User: What is the target, and where does the binder sit on it? Here are the sequences.

Target: MTTNAGVHEKGTFSISELINNAKRSKDYEKTGAIALFIGVTRGETLEGEKVQKLTLEAYEEKANEVLSKICDDLSQKPGIVDVQIHHLLGEFNIGEDIVYVSVAGSQRTDVFPVLREAVERYKNEAPVFKKEHVINTKGSVSEYWVSEKDKKSHKHNDEDFRG

Starting binder: PSERYSRQMEYLLMWLERQSAGAKPENRRAAQRFIDDARAGGAFDPARELERAEALREEVRDDPVVVDALETIAQLNRRNL

Predicted structure:
């Protein structure tokens, strides 16, 4: 079981550390595949606004606890050797890495479903918060906290005052 | 209360909203009222918010996910008394 998870200030955790941790994990000799997910700062929002930068913050003690539990839970899945989730905090330019997820396991059919679940769980469960600093298509500057979950079911911006 | 405390409260209110999204309707509505009331009051008062978080935690004790978020809010406010 790995407890190798947490949040880190930008510049204090690297993809090399991620890979080295996986290769030093208990039972690594049983590994036939390692899969990675790297979250990267996209240059535009899903709505087409241009991103200037991201700010990532967390309630750190609880975030570390939640990320560790996700990794512990998923490490118990059949064929899994190691699961890591490391989220970076700070300010990020376009193209910079913001989160690393690693799953090592016996074979790809064990690994891929667990990688997908790890990504979905960290996004929904950890108290990590993303603020996007954007310029809309008309040149106006704005910033807002982005929901990690697609909550389009509540379109409060446009339905309550239709009159 | 400091700017750091206020920012941490906003984070935990956003997190409570996220964690309660799948809760049964009465618990989700209670969590939303808690969030709305916290934001309506201007600056957060740690003693008030601690008391409110403890009360709601008891009300929703059947939902461990929401309870965990409220315990975290209570802990933040306890540290800031």
């Amino acid at each position: 079981m790995t407890t190798n998870a947490g949040v880190h200030e930008k510049g204090t955790f690297s993809i090399s550390e991620l890979i080295n941790n996986a290769k030093r994990s208990k039972d690594y000799e049983k590994t036939g595949a390692i899969a990675l997910f790297i979250g990267v700062t996209r240059g535009e929002t899903l709505e087409g606004e241009k991103v200037q930068k991201l700010t990532l913050e967390a309630y750190e003690e609880k975030a570390n606890e939640v990320l560790s539990k996700i990794c512990d839970d998923l490490s118990q899945k059949p064929g899994i050797v190691d699961v890591q989730i490391h989220h970076l905090l700070g300010e990020f330019n376009i193209g910079e890495d913001i989160v690393y997820v690693s799953v090592a396991g016996s074979q790809r059919t064990d690994v891929f479903p667990v990688l997908r679940e790890a990504v979905e769980r960290y996004k929904n469960e950890a108290p990590v918060f993303k603020k996007e600093h954007v310029i809309n298509t008309k040149g106006s500057v704005s910033e807002y906290w982005v929901s990690e979950k697609d909550k389009k079911s509540h379109k409060h911006n446009d339905e309550d005052f239709r009159g | 209360p400091s700017e750091r405390y206020s920012r941490q409260m906003e984070y935990l209110l956003m997190w409570l909203e996220r964690q309660s999204a799948g809760a049964k309707p009465e618990n989700r509505r209670a969590a939303q009222r808690f969030i709305d009331d916290a934001r309506a009051g201007g600056a957060f008062d740690p003693a008030r918010e601690l008391e409110r978080a403890e009360a709601l935690r008891e009300e929703v004790r059947d939902d461990p996910v929401v309870v965990d978020a409220l315990e975290t809010i209570a802990q933040l406010n306890r540290r800031n008394l």

Advisor: The target is the molybdenum cofactor biosynthesis protein MoaE from an unclassified Candidatus Bathyarchaeota. Its site combines aromatic and nonpolar side chains, including Y59, P127, F129 and W145, with charged ones such as E57, E61 and K62. The 81-residue minibinder meets it with helices 1 and 4. All structures and binding outcomes here are computational estimates, and none has been measured.

User: Does L12F/Q19K leave the binder binding better or worse than the starting design?

Advisor: Far worse, by prediction. In helix 1, binder L12 rests against target Y59. The larger phenylalanine also reaches target K62 and P127, while K19 loses the glutamine's faint contact with target N124 and E125. The binder shifts, gaining some contacts but losing its Y11 hydrogen bond to target E57. Crowding by the ring is plausible, though the mutations are not separated.

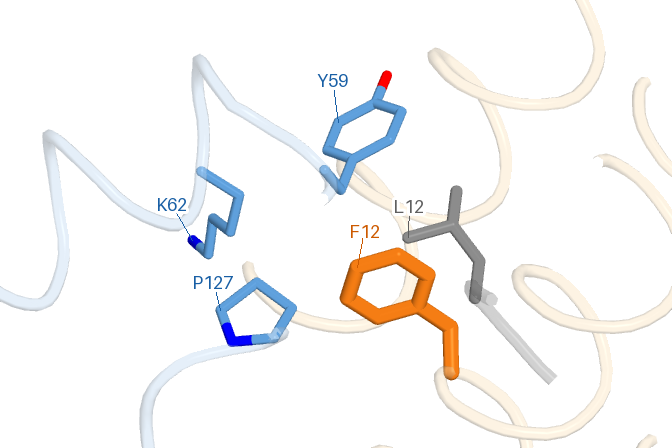
L12F beside target Y59, K62 and P127, with the old side chain gray, the new one orange and target residues blue. Dashes in these pictures mark polar contacts in a single prediction; the text follows the consensus of the predictions, so the two can differ.

User: Does the E3P mutant retain, exceed or fall short of the binding of the running best?

Advisor: It is predicted to retain it, so the starting design stays. The pose shifts, but neither glutamate nor proline makes a lasting target contact. Proline is probably tolerated because a helix's first turn does not need its backbone NH.

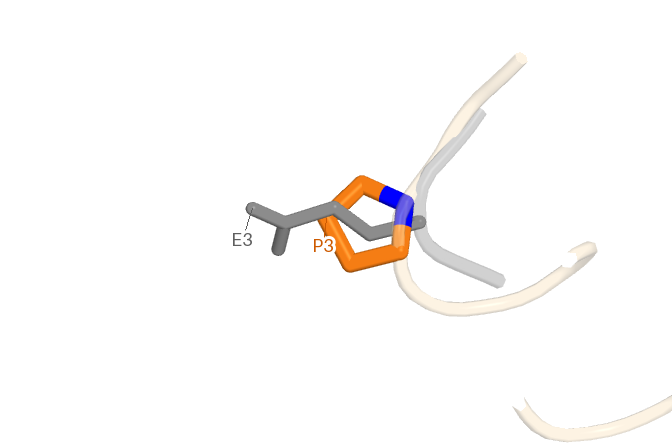
E3P, with no target residue close enough to draw.

User: Would M14L/A21E count as an affinity-maturing change?

Advisor: No, predicted affinity stays flat. In helix 1, L14 keeps the methionine's contact with target F129 but not W145, and position 21 only grazes target K149 either way. Binder R18 also loses a hydrogen bond to the backbone of target V128, at no evident net cost.

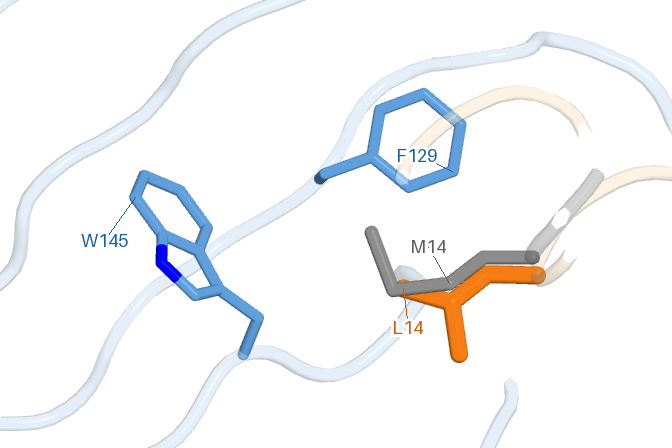
M14L with target F129 and W145.

User: How would you describe the impact of L76F/R79A on binding?

Advisor: Negative, according to the prediction. In helix 4, F76 lies against target Y59 as the leucine does, but A79 cannot replace the arginine's salt bridge to target E61. Binder T72 gains a hydrogen bond to target K62, while binder M14 leaves target W145. The lost charge pair, the added bulk or both could be responsible.

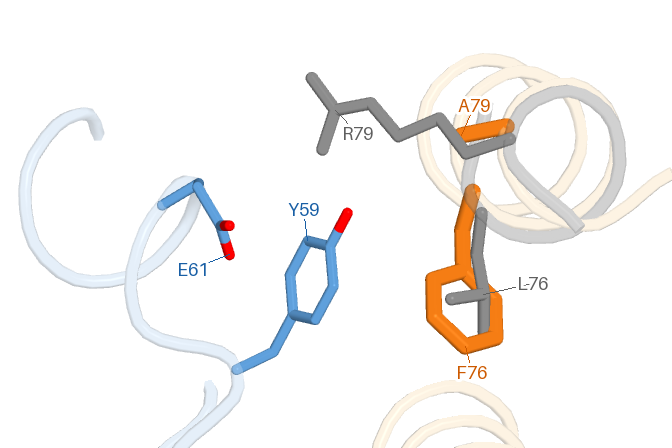
L76F/R79A with target Y59 and E61.

User: Hypothetically, would L12W/E17Q make binding worse or better?

Advisor: Far worse, as modelled, with no reliable placement of the binder. In the running best, helix 1 residue L12 touches target Y59, whereas E17 has no regular partner. That makes the bulky tryptophan the likelier cause, although there are no trustworthy new contacts to inspect.

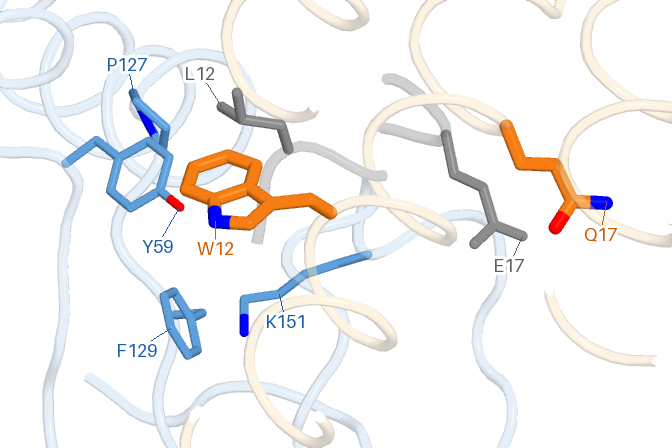
L12W/E17Q with target Y59, P127, F129 and K151.

User: In short, what is the expected effect of M14W?

Advisor: It is expected to diminish binding. Binder M14 lies against target F129 and W145. With tryptophan, the binder takes a different pose, in which W14 merely brushes target N124 and E125. Since the mutant with leucine here holds level, this aromatic patch seems to accommodate a medium aliphatic chain more readily than a rigid double ring.

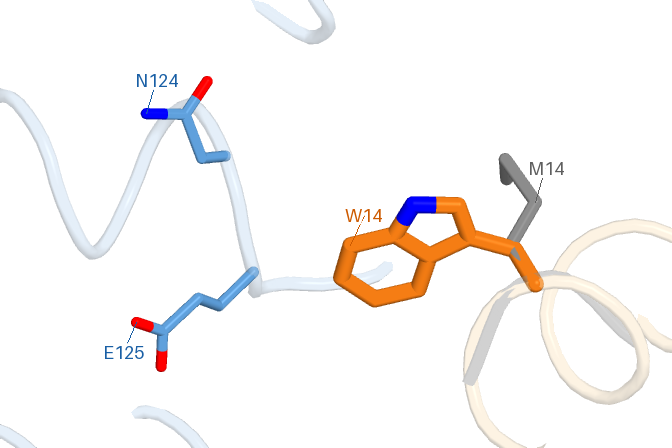
M14W with target N124 and E125, the old binder laid onto the new pose.

User: Tell me whether A21L/D68L binds better or worse than the running best.

Advisor: Better, by prediction, and it becomes the running best. In helix 4, D68 forms a salt bridge with target K62 but sits near the like charge of target E65. Leucine gives up both and lightly touches target K62 and V66. L21 loses the alanine's slight contact with target K149. As the pose shifts, binder W15 meets target A126 and binder E17 pairs with target K151. Relief of repulsion may help, but neither mutation can be credited alone.

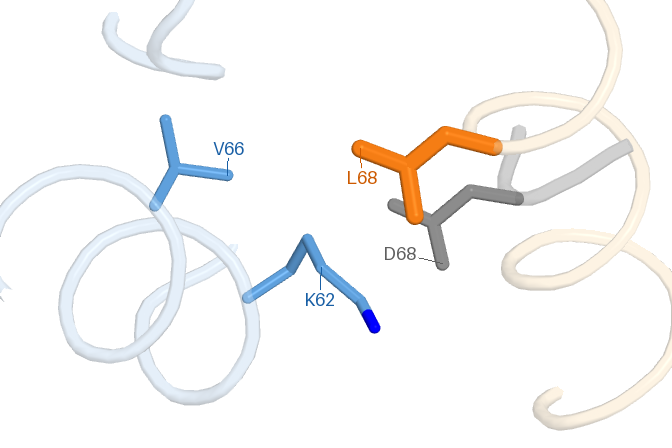
D68L with target K62 and V66.

User: Does Y11H/P25R retain, exceed or fall short of that design's binding?

Advisor: It retains it in the prediction and is not carried forward. In helix 1, histidine keeps the tyrosine's hydrogen bond to target E57 and its contact with F129, trading packing against target E57 and A58 for W145. In helix 2, R25 loses the proline's contacts with target D158 and F161. The shifted pose adds a salt bridge from binder R7 to target E57, so gains and losses may cancel.

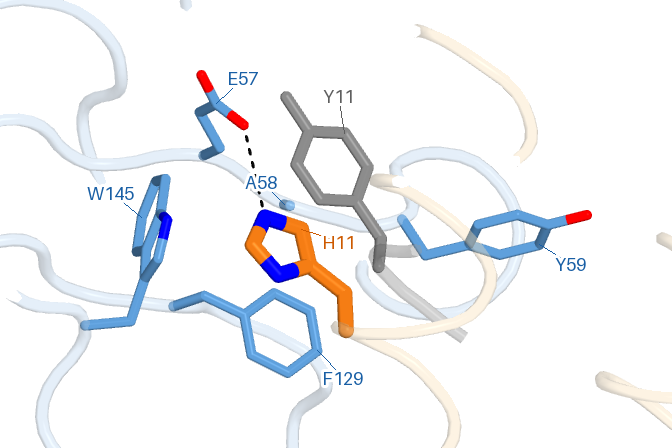
Y11H with target E57, A58, Y59, F129 and W145.

User: Would Y11L be considered affinity-maturing?

Advisor: Yes, it raises predicted affinity and joins A21L/D68L in the running best. Leucine drops the tyrosine's contacts with target E57 and A58, including the hydrogen bond, and keeps only F129. Binder R7 now pairs with target E57 and binder R18 settles against target F129, although binder P25 loses its contacts. A smaller side chain may let its neighbours fit more closely.

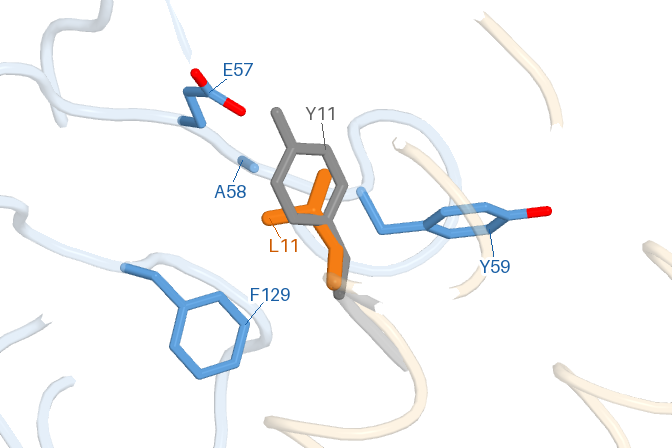
Y11L with target E57, A58, Y59 and F129.

User: What impact does K24R have on binding?

Advisor: Negligible, going by the prediction, so lysine stays. K24, in a binder loop, leans on target F161, while arginine keeps the charge but finds no stable partner. That contact apparently contributes little.

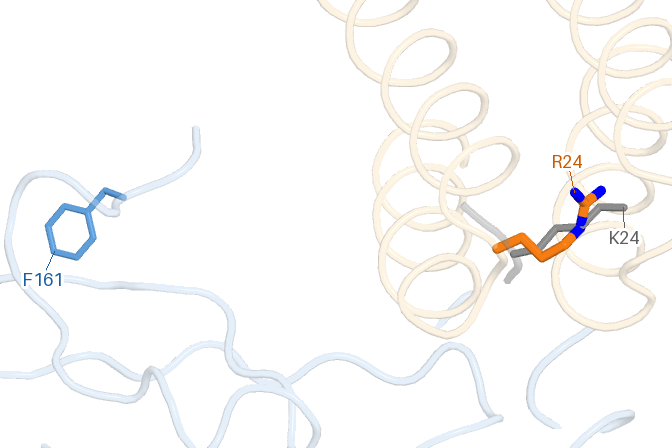
K24R with target F161.

User: Would R18Q/R79L make this binder worse or better?

Advisor: Worse, as modelled. Binder R18 hydrogen-bonds to the backbone of target K123, A126 and V128 and lies against F129. In a shifted pose, the shorter glutamine bonds instead to target N124 and K149. L79 forfeits the salt bridge to target E61. Arginine's reach and multiple donors seem suited to that backbone, but either loss could matter.

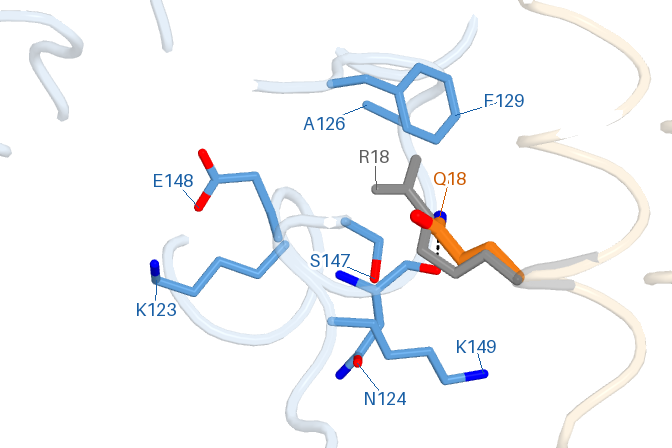
R18Q with target K123, N124, A126, F129, S147, E148 and K149.

User: What effect is expected from L12Y/T72V?

Advisor: It is expected to diminish binding greatly, and no dependable pose emerges. In the running best, binder L12 and T72 both meet target Y59, and T72, from helix 4, also touches target K62. Valine is about threonine's size but lacks its hydroxyl, while tyrosine adds a large ring. Crowding at position 12 is plausible, without excluding a cost from valine.

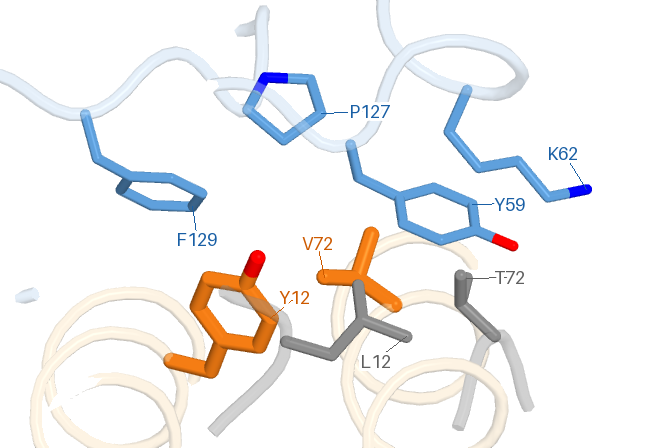
L12Y/T72V with target Y59, K62, P127 and F129.

User: Does L12F/K24M leave binding better or worse?

Advisor: Far worse, by prediction. Binder L12 and K24 normally touch target Y59 and F161 respectively, and the mutant cannot be placed with confidence. K24R loses the F161 contact harmlessly, and both mutants containing L12F fare badly, so suspicion falls on the phenylalanine.

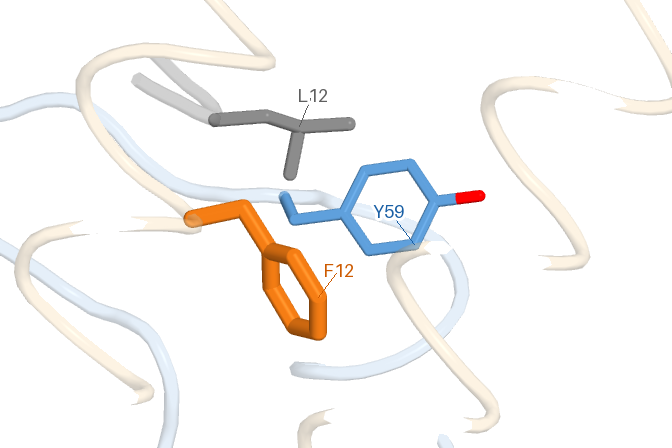
L12F with target Y59.

User: Does L11F retain, exceed or fall short of the running best?

Advisor: Its predicted binding falls short. Phenylalanine touches target E57 and W145 as well as the leucine's partner, F129. However, binder W15 loses target V66 and binder R18 loses target F129. As with tyrosine, a ring here may make more contacts of its own while hindering its neighbours.

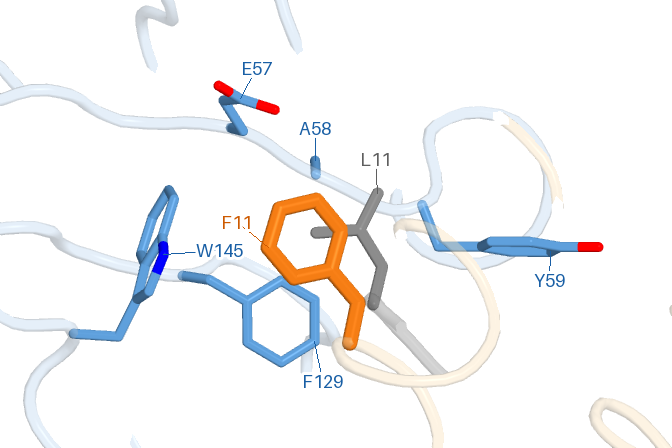
L11F with target E57, A58, Y59, F129 and W145.

User: Is L68M an affinity-maturing change?

Advisor: No, computed affinity stays flat, and leucine is kept. L68 only skims target K62, methionine has no consistent contact, and binder W15 slips off target V66. This fits the idea that being uncharged matters more at position 68 than precise packing.

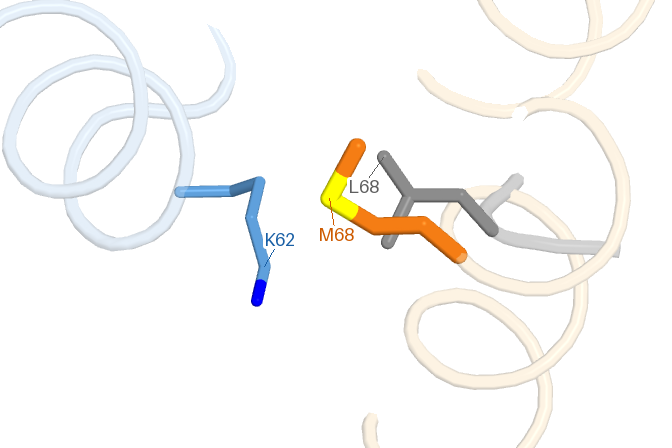
L68M with target K62.

User: How would you describe the impact of L12P?

Advisor: Strongly negative, according to the prediction, with no credible bound arrangement. Proline removes the leucine side chain that meets target Y59 and, well inside helix 1, cannot donate the backbone hydrogen bond the helix needs. Both probably contribute.

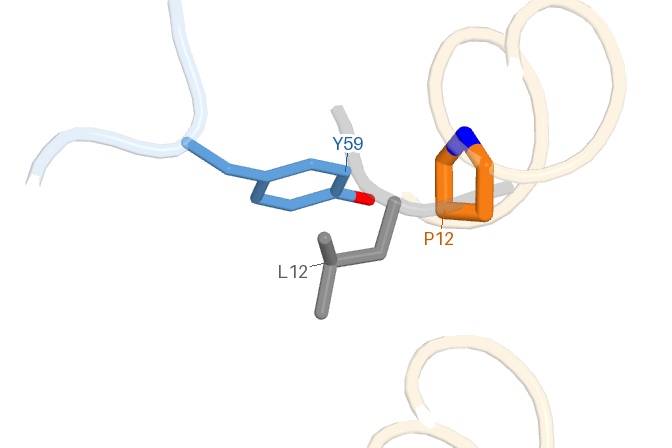
L12P with target Y59.

User: Hypothetically, would W15V/Q19Y make binding worse or better?

Advisor: Far worse, as modelled, and the binder's position becomes uncertain. In helix 1, W15 spans target K62, V66, P127 and F129 and hydrogen-bonds to the backbone of target E125. Valine has neither that broad surface nor a side-chain donor. Binder Q19 makes a backbone hydrogen bond with target R162. Losing tryptophan is the likelier cause, though tyrosine may share the blame.

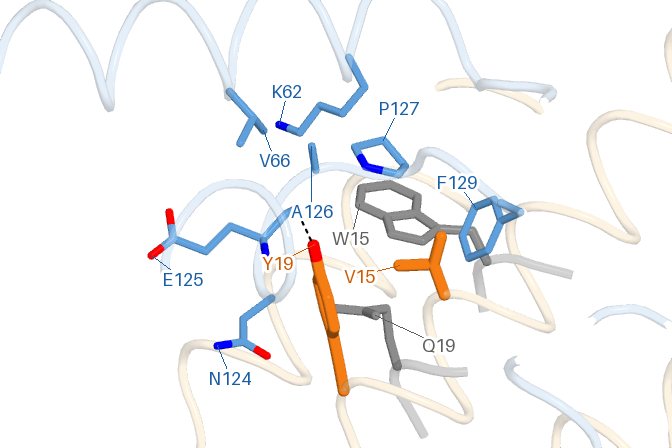
W15V/Q19Y with target K62, V66, N124, E125, A126, P127 and F129.

User: Briefly, what is the expected effect of D63W?

Advisor: It is expected to diminish binding sharply. D63, in a binder loop, forms a salt bridge with target R162. Tryptophan makes no lasting contact, and the pose shifts, with binder Q19 bonding to the backbone of target N124. The charge pair probably helps hold that target loop against the binder.

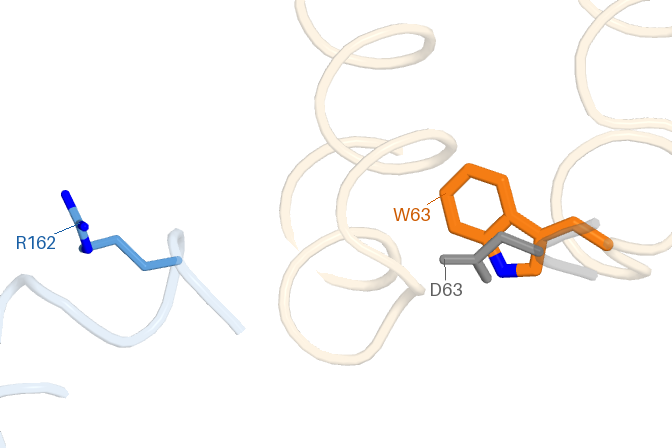
D63W with target R162.

User: Which design is best overall?

Advisor: The one carrying Y11L/A21L/D68L. It is predicted to bind far better than the start, with a confidently modelled interface.

Its sequence: PSERYSRQMELLLMWLERQSLGAKPENRRAAQRFIDDARAGGAFDPARELERAEALREEVRDDPVVVLALETIAQLNRRNL

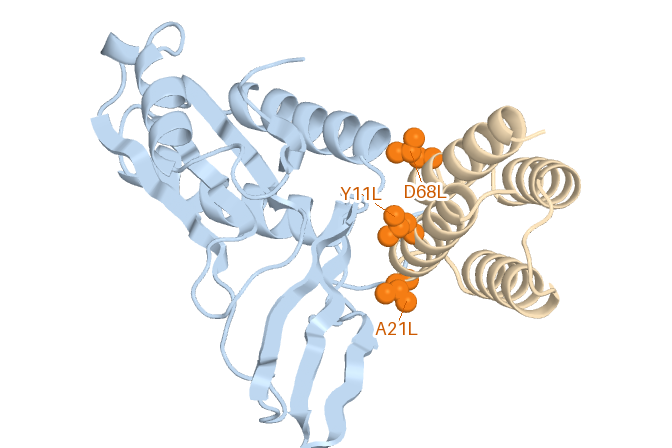
The whole final complex, with the target pale blue, the binder pale orange and the side chains that differ from the start as orange spheres.

User: What does this target want from a binder?

Advisor: The predictions favor a helix 1 face with medium-sized aliphatic side chains against the target's aromatics: leucine at 11 on F129, leucine at 12 on Y59, and methionine, or perhaps leucine, at 14 by F129 and W145. Beside these, they favor the broad ring of binder W15 and the reach of binder R18 to the target backbone, although both are changed only in double mutants.

Around that core, they favor complementary charges, with binder D63 facing target R162 and, less directly supported, binder R7 and R79 facing target E57 and E61. An uncharged residue appears to suit binder position 68, while positions 3, 24 and 25 tolerate at least some change. They argue against aromatic rings or proline at binder position 12, tryptophan at 14 or 63, and a ring in place of leucine at 11, even when it touches more of the target.